# A helical minibinder against a DUF2190 family protein

An aspartate sat just past the end of a strand on the target, a DUF2190 family protein, placing a negative charge between a patch of uncharged side chains and a glycine-rich loop. A 94-residue minibinder was modelled against this site and varied one swap at a time. Each candidate was built on, and compared with, the best design so far, called the incumbent. All structures and outcomes here were computed, and none was checked by experiment.

Target sequence: MRTLNDYFIYGEIADISTGSSTYVAVPDGGKVIKIITALQGAISGGNAAISFEIGGTAITGGGITVAHSGSAAGDIDTAEPTAANQVEEGGSIEMITDGGSTGTKKLGVTFVIRR

Starting binder sequence: SRKEYKRQIRRAIRFLKIHIEKNKDLTAKAVIRLFENFVKVFKKHAQYRGGRKIIRLLRKQIRIVKKDMNMSVKALKRILRKVRRFLRKVLKQN

The two are predicted to dock like this:
Amino acid sequence: MRTLNDYFIYGEIADISTGSSTYVAVPDGGKVIKIITALQGAISGGNAAISFEIGGTAITGGGITVAHSGSAAGDIDTAEPTAANQVEEGGSIEMITDGGSTGTKKLGVTFVIRR
Amino acid sequence: SRKEYKRQIRRAIRFLKIHIEKNKDLTAKAVIRLFENFVKVFKKHAQYRGGRKIIRLLRKQIRIVKKDMNMSVKALKRILRKVRRFLRKVLKQN
């Protein structure tokens, strides 16, 4: 049974193909329990690796690869963090792509945060 | 800063780990791109202990991969593990 304590925040990586950082503001404290990515268009050249950090520390179990082979807009990938996943009200989560793919495409990212 | 240099080493180690563990269809082209991106990052930190050595190692591995663009996933992951080991060594020195 899902509790009413979960809330969601959304961020977007504007260009998955260029190594970069994007920050998402955290409006309330809690534990990141799931990370969901939605690819906004087909990529090529290789799989992109996405890492997520809180306070400069990588979220354990939060790493995602976005596959290039057969890729299309709407492709979903998920991770279920296991440690280093506590966030504080007024803090941020850093979303980092390694630029491992080719093709300028956005990546939508949803964080599920349990209070 | 030295703090940012160390952070970039840890981040590179993390990305290598993700590809080793989760990337089932790693290609030579992808490894070259990844390492070229790392070179861009570490050029900003070349003044720190081990910085130039990281760049030299990355460029050496890029050359090796370019000579065999049909390298297996297993062989490519072995190269990633070599770079990760060296990055860990440099991290300890800083």

The aspartate was the target's Asp98. In the starting model, the binder's first helix lay across the neighbouring strands, the loop after it met target Asn47, and the second helix ran beside Asp98 and the glycine-rich loop.

## The strand face and the binder's connecting loop

The first candidate carried Phe15Thr in the binder's first helix, and the modelled interaction got weaker. The phenylalanine ring had rested against target Ala49, Ile50 and Ser51 on one strand and Ile96, Thr97 and Asp98 alongside. With threonine, the binder could not be placed reliably, so no new contacts could be read. A short, partly polar side chain probably covered too little of this patch. The starting design remained the incumbent.

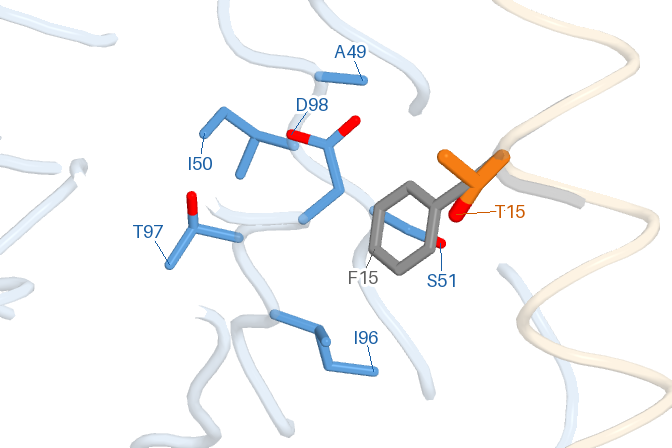
Phe15Thr overlaid on the earlier design's pose, with the old side chain in gray, the new one in orange, and target Ala49 to Ser51 and Ile96 to Asp98 in blue. In every panel, a dashed line is a polar contact in that particular model; the description keeps to bonds found in a majority of the models.

Phe15His, at the same position, was expected to reduce affinity sharply and was set aside. This candidate also lacked a dependable docking position. Histidine kept a flat ring, but a smaller and more polar one, and its nitrogens may have been costly to bury against target Ala49 and Ile96.

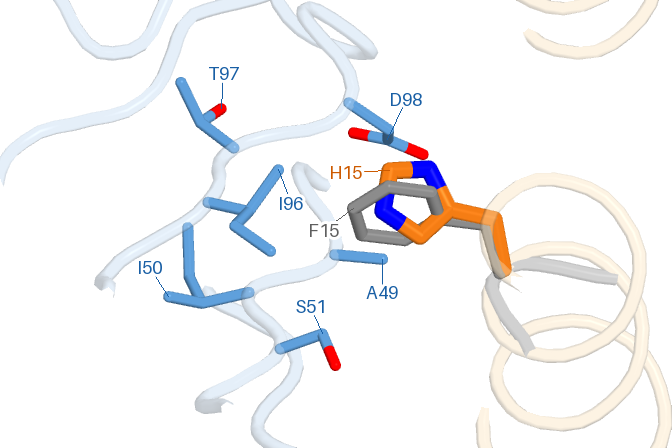
Phe15His superimposed on the earlier pose, with target Ala49 to Ser51 and Ile96 to Asp98.

In the loop between the binder's first two helices, Asp25Tyr weakened the modelled interaction. The aspartate had formed a hydrogen bond with target Asn47, whereas tyrosine found no lasting partner. A short carboxylate is a good acceptor for an asparagine amide, and the bulky ring apparently offered nothing in its place. The binder kept Asp25.

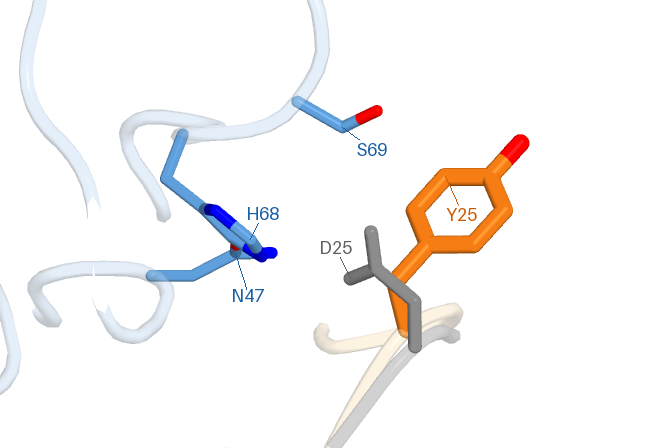
Asp25Tyr, shown with target Asn47, His68 and Ser69.

Asn23Asp, in the same loop, made the modelled interaction stronger. Both the old and the new side chain lay against target Asn47 and hydrogen-bonded to it, so the contacts alone did not explain the gain. Possibly the charged carboxylate accepted that bond better than a neutral amide of nearly the same shape. This candidate became the incumbent, and the binder's Asp23 was carried forward.

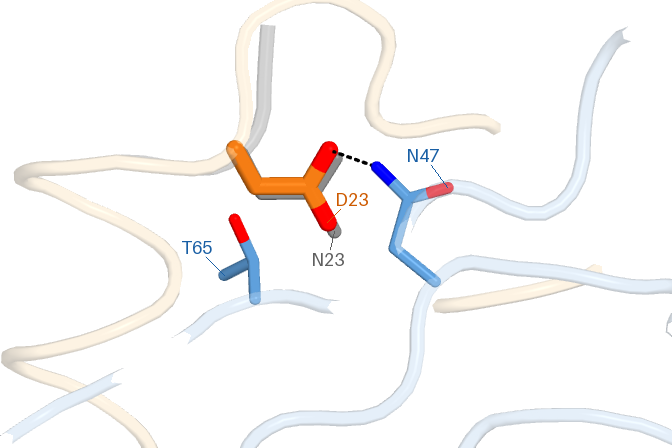
Asn23Asp beside target Asn47 and Thr65.

## The first helix across the strands

With Phe15Asp, the modelled interaction became much weaker, and the swap was dropped. No trustworthy arrangement of the complex emerged. In the old pose, aspartate would have replaced the ring's broad nonpolar contact with a negative charge close to target Asp98, so poor solvation and repulsion were both plausible causes.

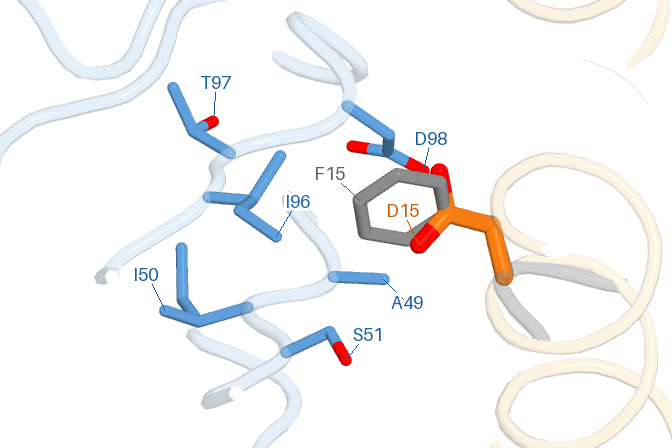
Phe15Asp placed on the earlier pose, among target Ala49 to Ser51 and Ile96 to Asp98.

One helical turn along, His19Lys left the expected affinity about where it was. Histidine had touched target Ala49 and hydrogen-bonded to Asp98; lysine formed a salt bridge with that aspartate and a hydrogen bond to the backbone of target Asn47. Elsewhere, binder Thr27 gained a bond to the backbone of target Gly45, but binder Arg7 lost a salt bridge to target Glu94, and target Gly63 lost its packing with binder Ile18 and its hydrogen bond from binder Lys22. Gains and losses seemed to cancel, and the histidine stayed.

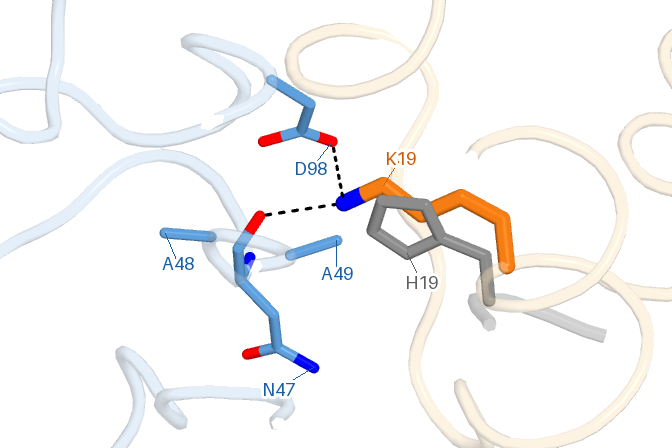
His19Lys with target Asn47, Ala48, Ala49 and Asp98.

Lys22Gln, at the end of the first helix, was expected to enhance affinity. Lysine had leaned on target Gly63 and bonded to its backbone. Glutamine kept that hydrogen bond, settled against target Thr65, and bonded to both its backbone and its side chain. An amide can donate and accept hydrogen bonds, whereas a charged lysine only donates, which likely suited this stretch of exposed polar groups. The candidate took over as incumbent, now carrying Gln22 and Asp23.

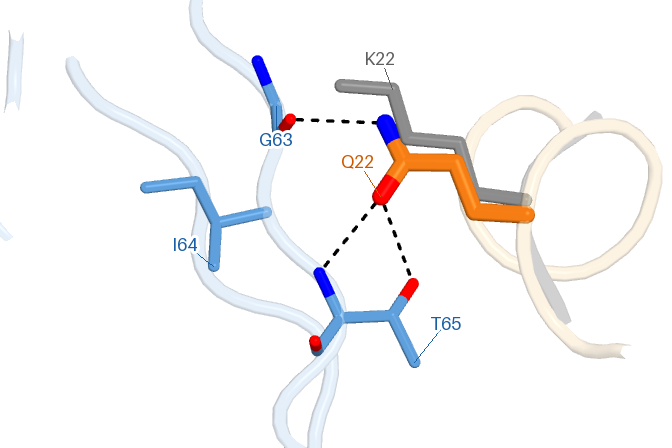
Lys22Gln alongside target Gly63, Ile64 and Thr65.

## The second helix and the surroundings of target Asp98

The charge reversal Lys29Glu, in the binder's second helix, made no appreciable difference to the modelled interaction. Either side chain only grazed target Gly45. Nearby, binder Arg33 traded its hydrogen bonds to the backbone of target Ser17, Gly99 and Ser101 for bonding to the backbone of Gly100. Charge seemed to matter little at so marginal a contact, and the incumbent stood.

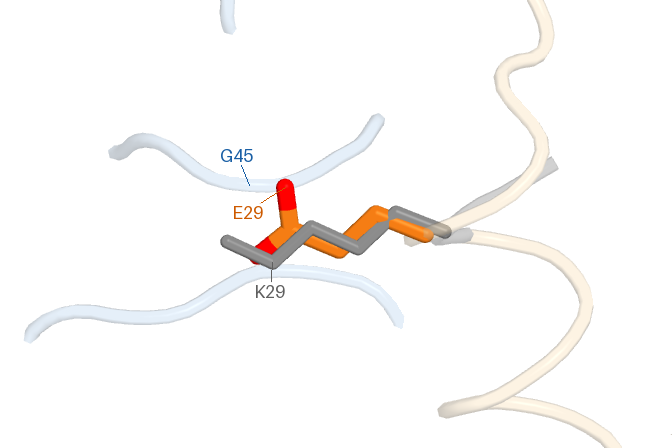
Lys29Glu near target Gly45.

Back on the first helix, Phe15Tyr greatly weakened the modelled interaction and was not kept. Only a hydroxyl had been added, yet the binder's position on the target became uncertain. The patch around target Ala49, Ile96 and Asp98 may have had neither room nor a well-placed partner for a polar group at the tip of the ring.

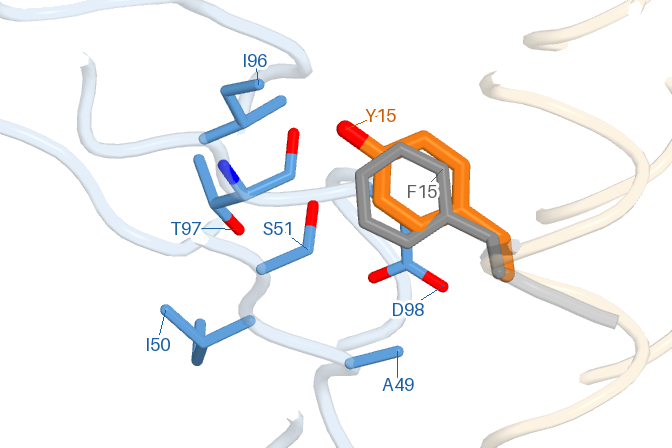
Phe15Tyr with target Ala49 to Ser51 and Ile96 to Asp98.

Reduced affinity was predicted for Leu34Lys, in the second helix. Leucine had rested against target Asp98, and lysine turned that contact into a salt bridge. At the same time, binder Arg33 came away from target Gly100, and binder Asn37 lost its hydrogen bond to the backbone of target Asp98. The new charge pair apparently did not repay the lost packing and the cost of stripping water from both charges. Leucine was retained.

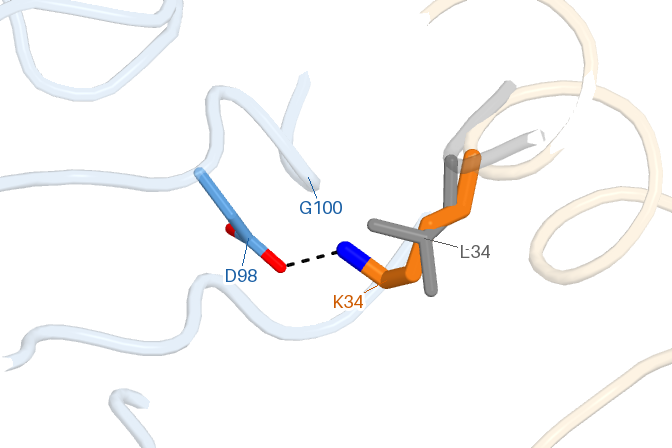
Leu34Lys next to target Asp98 and Gly100.

The Phe15Leu candidate came out about level with the incumbent in expected affinity. Leucine still reached target Ala49, Ile96 and Asp98, though no longer Ile50, Ser51 or Thr97. Binder Thr27 and Lys29 picked up contacts with target Gly45, while binder Asn37 lost its bond to the backbone of target Gly99. This suggested that the position needed nonpolar bulk more than aromaticity. With no gain from the swap, phenylalanine stayed.

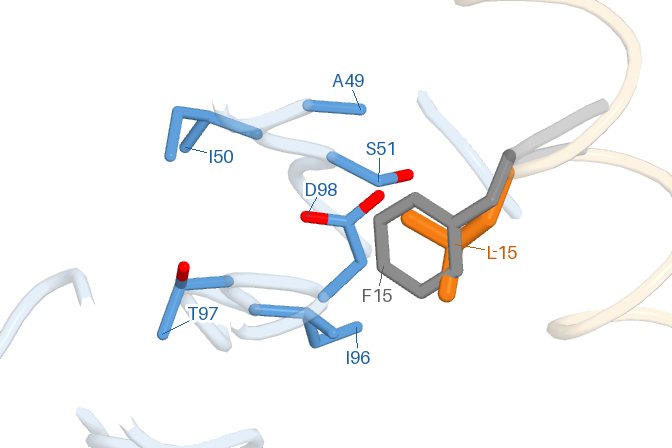
Phe15Leu and the target stretches Ala49 to Ser51 and Ile96 to Asp98.

## From the target's glutamates to its Asn47

Early in the first helix, Arg7Lys left the strength of the modelled interaction essentially unchanged. Arginine had formed salt bridges with target Glu53 and Glu94, and lysine kept only the pairing with Glu94. The link from this position to Glu53 thus appeared dispensable, as salt bridges at a solvent-exposed edge often are. The swap was not adopted.

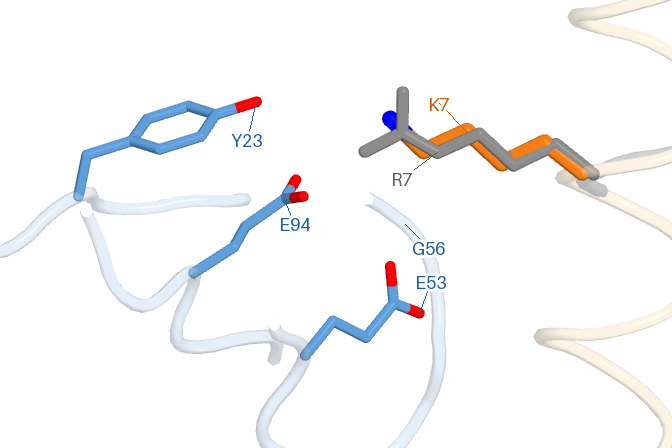
Arg7Lys with target Tyr23, Glu53, Gly56 and Glu94.

Phe15Arg was expected to reduce affinity by a wide margin, leaving the incumbent in place. The prediction gave no settled binding position. Arginine had ample bulk, but its charged end was presumably a poor match for the surface that the ring had covered, even with target Asp98 nearby.

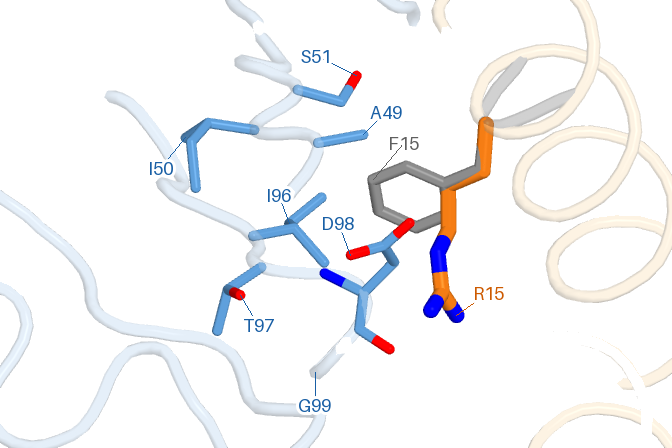
Phe15Arg overlaid on the earlier pose, with target Ala49 to Ser51 and Ile96 to Gly99.

In the connecting loop, Asp25Lys gave a weaker modelled interaction and was discarded. The hydrogen bond to target Asn47 disappeared, and lysine made no persistent contact of its own. Since tyrosine had behaved the same way despite its very different chemistry, loss of the aspartate's bond was the simplest explanation for both results.

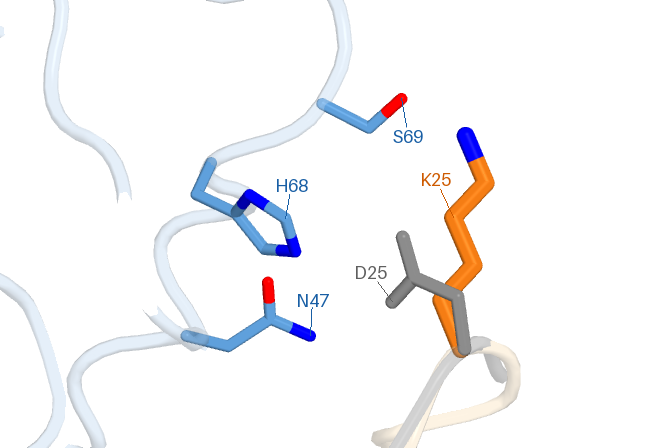
Asp25Lys, shown with target Asn47, His68 and Ser69.

## The target loop around Ala58

Expected affinity held steady with Arg14Lys, in the first helix. In the incumbent, arginine lay against target Ala58; lysine did likewise and added a hydrogen bond to the backbone of target Ile59. Both residues have a long aliphatic stem that can cover an alanine, and the added bond may have been worth little more than one to water. Arginine remained.

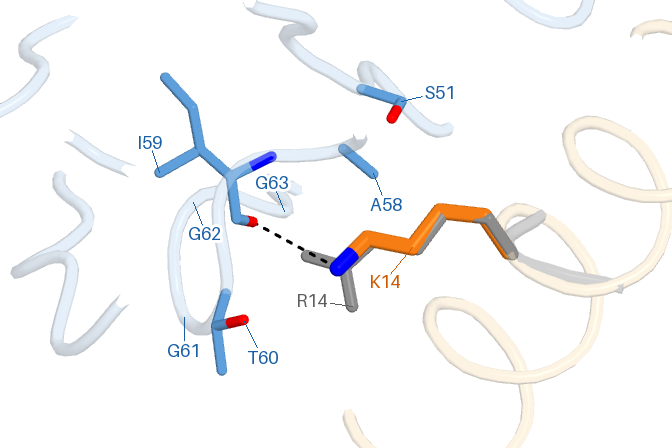
Arg14Lys beside target Ser51 and the loop from Ala58 to Gly63.

Arg14Tyr was likewise expected neither to enhance nor to reduce affinity. Tyrosine kept the contact with target Ala58, extended to Ser51, and hydrogen-bonded to the backbone of Ile59 and Gly63. Meanwhile, binder Arg7 lost its salt bridge to target Glu94, which may have offset these additions. A positive charge did not seem necessary at binder position 14, but the incumbent was not displaced.

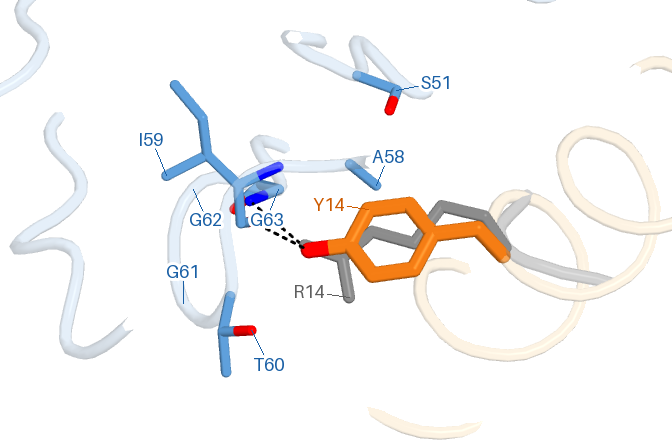
Arg14Tyr with target Ser51 and Ala58 through Gly63.

## The glycine-bearing loops of the target

Leu34Val, in the second helix, made the modelled interaction much stronger. Valine sat against target Asp98 just as leucine had, and the differences appeared elsewhere. Binder Arg7 now touched target Gly56, binder Asp23 touched target Thr65, and binder Thr27 bonded to the backbone of target Gly45, while binder Asn37 gave up its bond to the backbone of target Gly99. A shorter nonpolar side chain may have let the binder seat more closely, although these contacts did not fully account for so large a gain. The candidate became the incumbent, adding Val34 to Gln22 and Asp23.

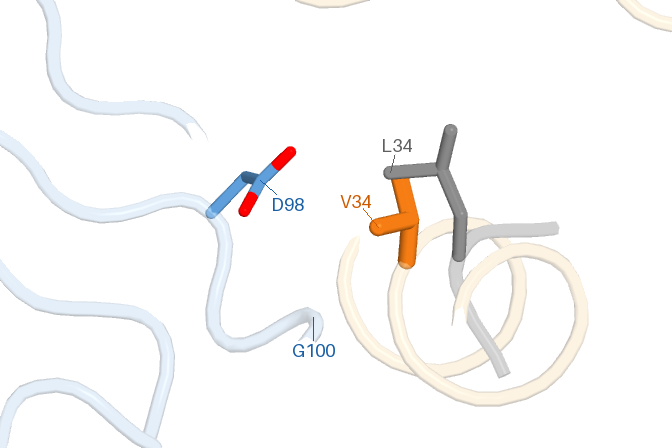
Leu34Val next to target Asp98 and Gly100.

With Arg7Pro, the modelled interaction was about as strong as before. In the new incumbent, this arginine merely rested on target Gly56, without its earlier salt bridges, and proline had no stable contact with the target. Proline usually disturbs a helix, but it may have been tolerated this near the start of the chain, where there was little contact to lose. It was not carried forward.

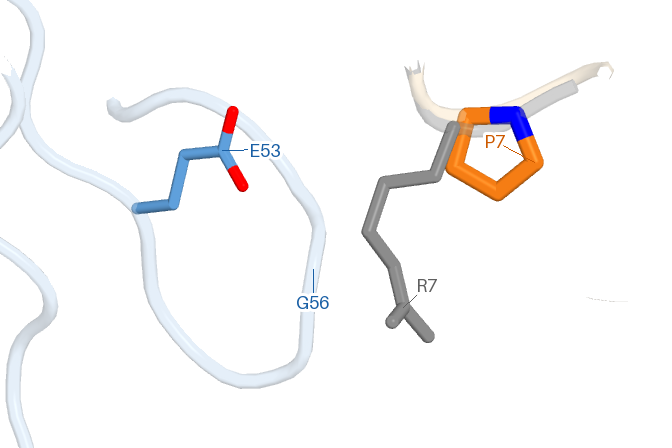
Arg7Pro near target Glu53 and Gly56.

Lys29Thr produced no clear shift in expected affinity, and the incumbent was kept. Lysine by now lay against target Gly45, and threonine did the same. Together with the earlier glutamate, this suggested that the position was fairly indifferent to side-chain length and charge.

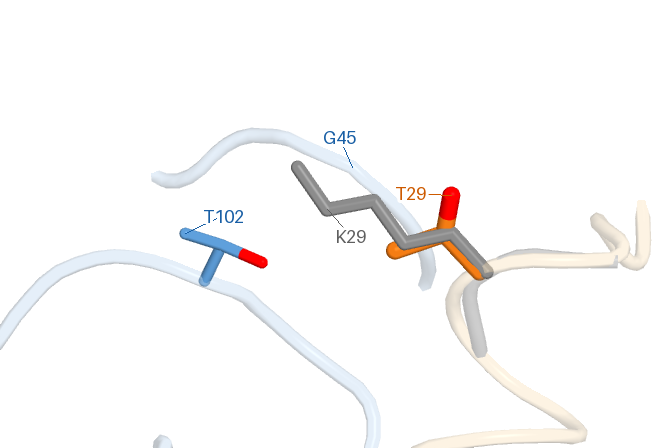
Lys29Thr with target Gly45 and Thr102.

## The interface as a whole

The best design overall combined Lys22Gln, Asn23Asp and Leu34Val. Its interface was predicted with confidence, and its modelled interaction was much stronger than that of the starting design.

Final binder sequence: SRKEYKRQIRRAIRFLKIHIEQDKDLTAKAVIRVFENFVKVFKKHAQYRGGRKIIRLLRKQIRIVKKDMNMSVKALKRILRKVRRFLRKVLKQN

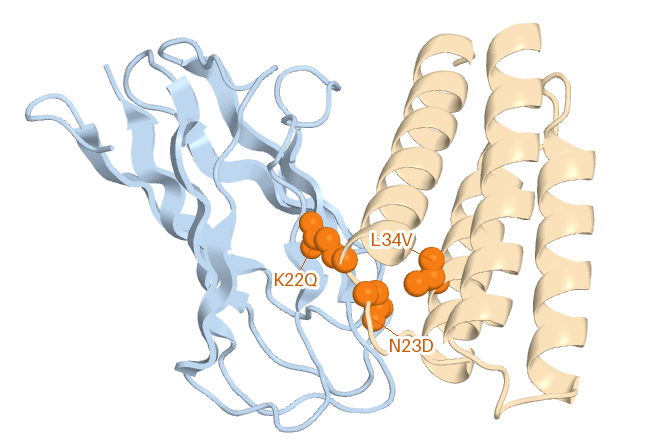
The whole final complex, with the target in pale blue, the binder in pale orange, and the changed side chains Gln22, Asp23 and Val34 as orange spheres.

The predictions favored a sizeable, wholly nonpolar side chain at binder position 15, covering target Ala49, Ile96 and Asp98. Phenylalanine and leucine served about equally, while every polar or charged replacement tried, even tyrosine, was disfavored. At binder position 34, also against target Asp98, they favored compact valine over leucine, and leucine over lysine. Offering that aspartate a positive charge brought no predicted benefit from binder position 15, 19 or 34.

Around this centre, the models favored well-matched hydrogen-bonding groups: glutamine at binder position 22 for target Gly63 and Thr65, and aspartates at binder positions 23 and 25 for target Asn47, with tyrosine and lysine best avoided at 25. Binder Arg11 paired with target Glu53 and Glu94, and binder Arg33 bonded to the backbone of target Ser17, Gly99 and Ser101, but neither was swapped, so their importance remained untested. Binder positions 7, 14, 19 and 29 accepted the alternatives tried with little change in predicted affinity.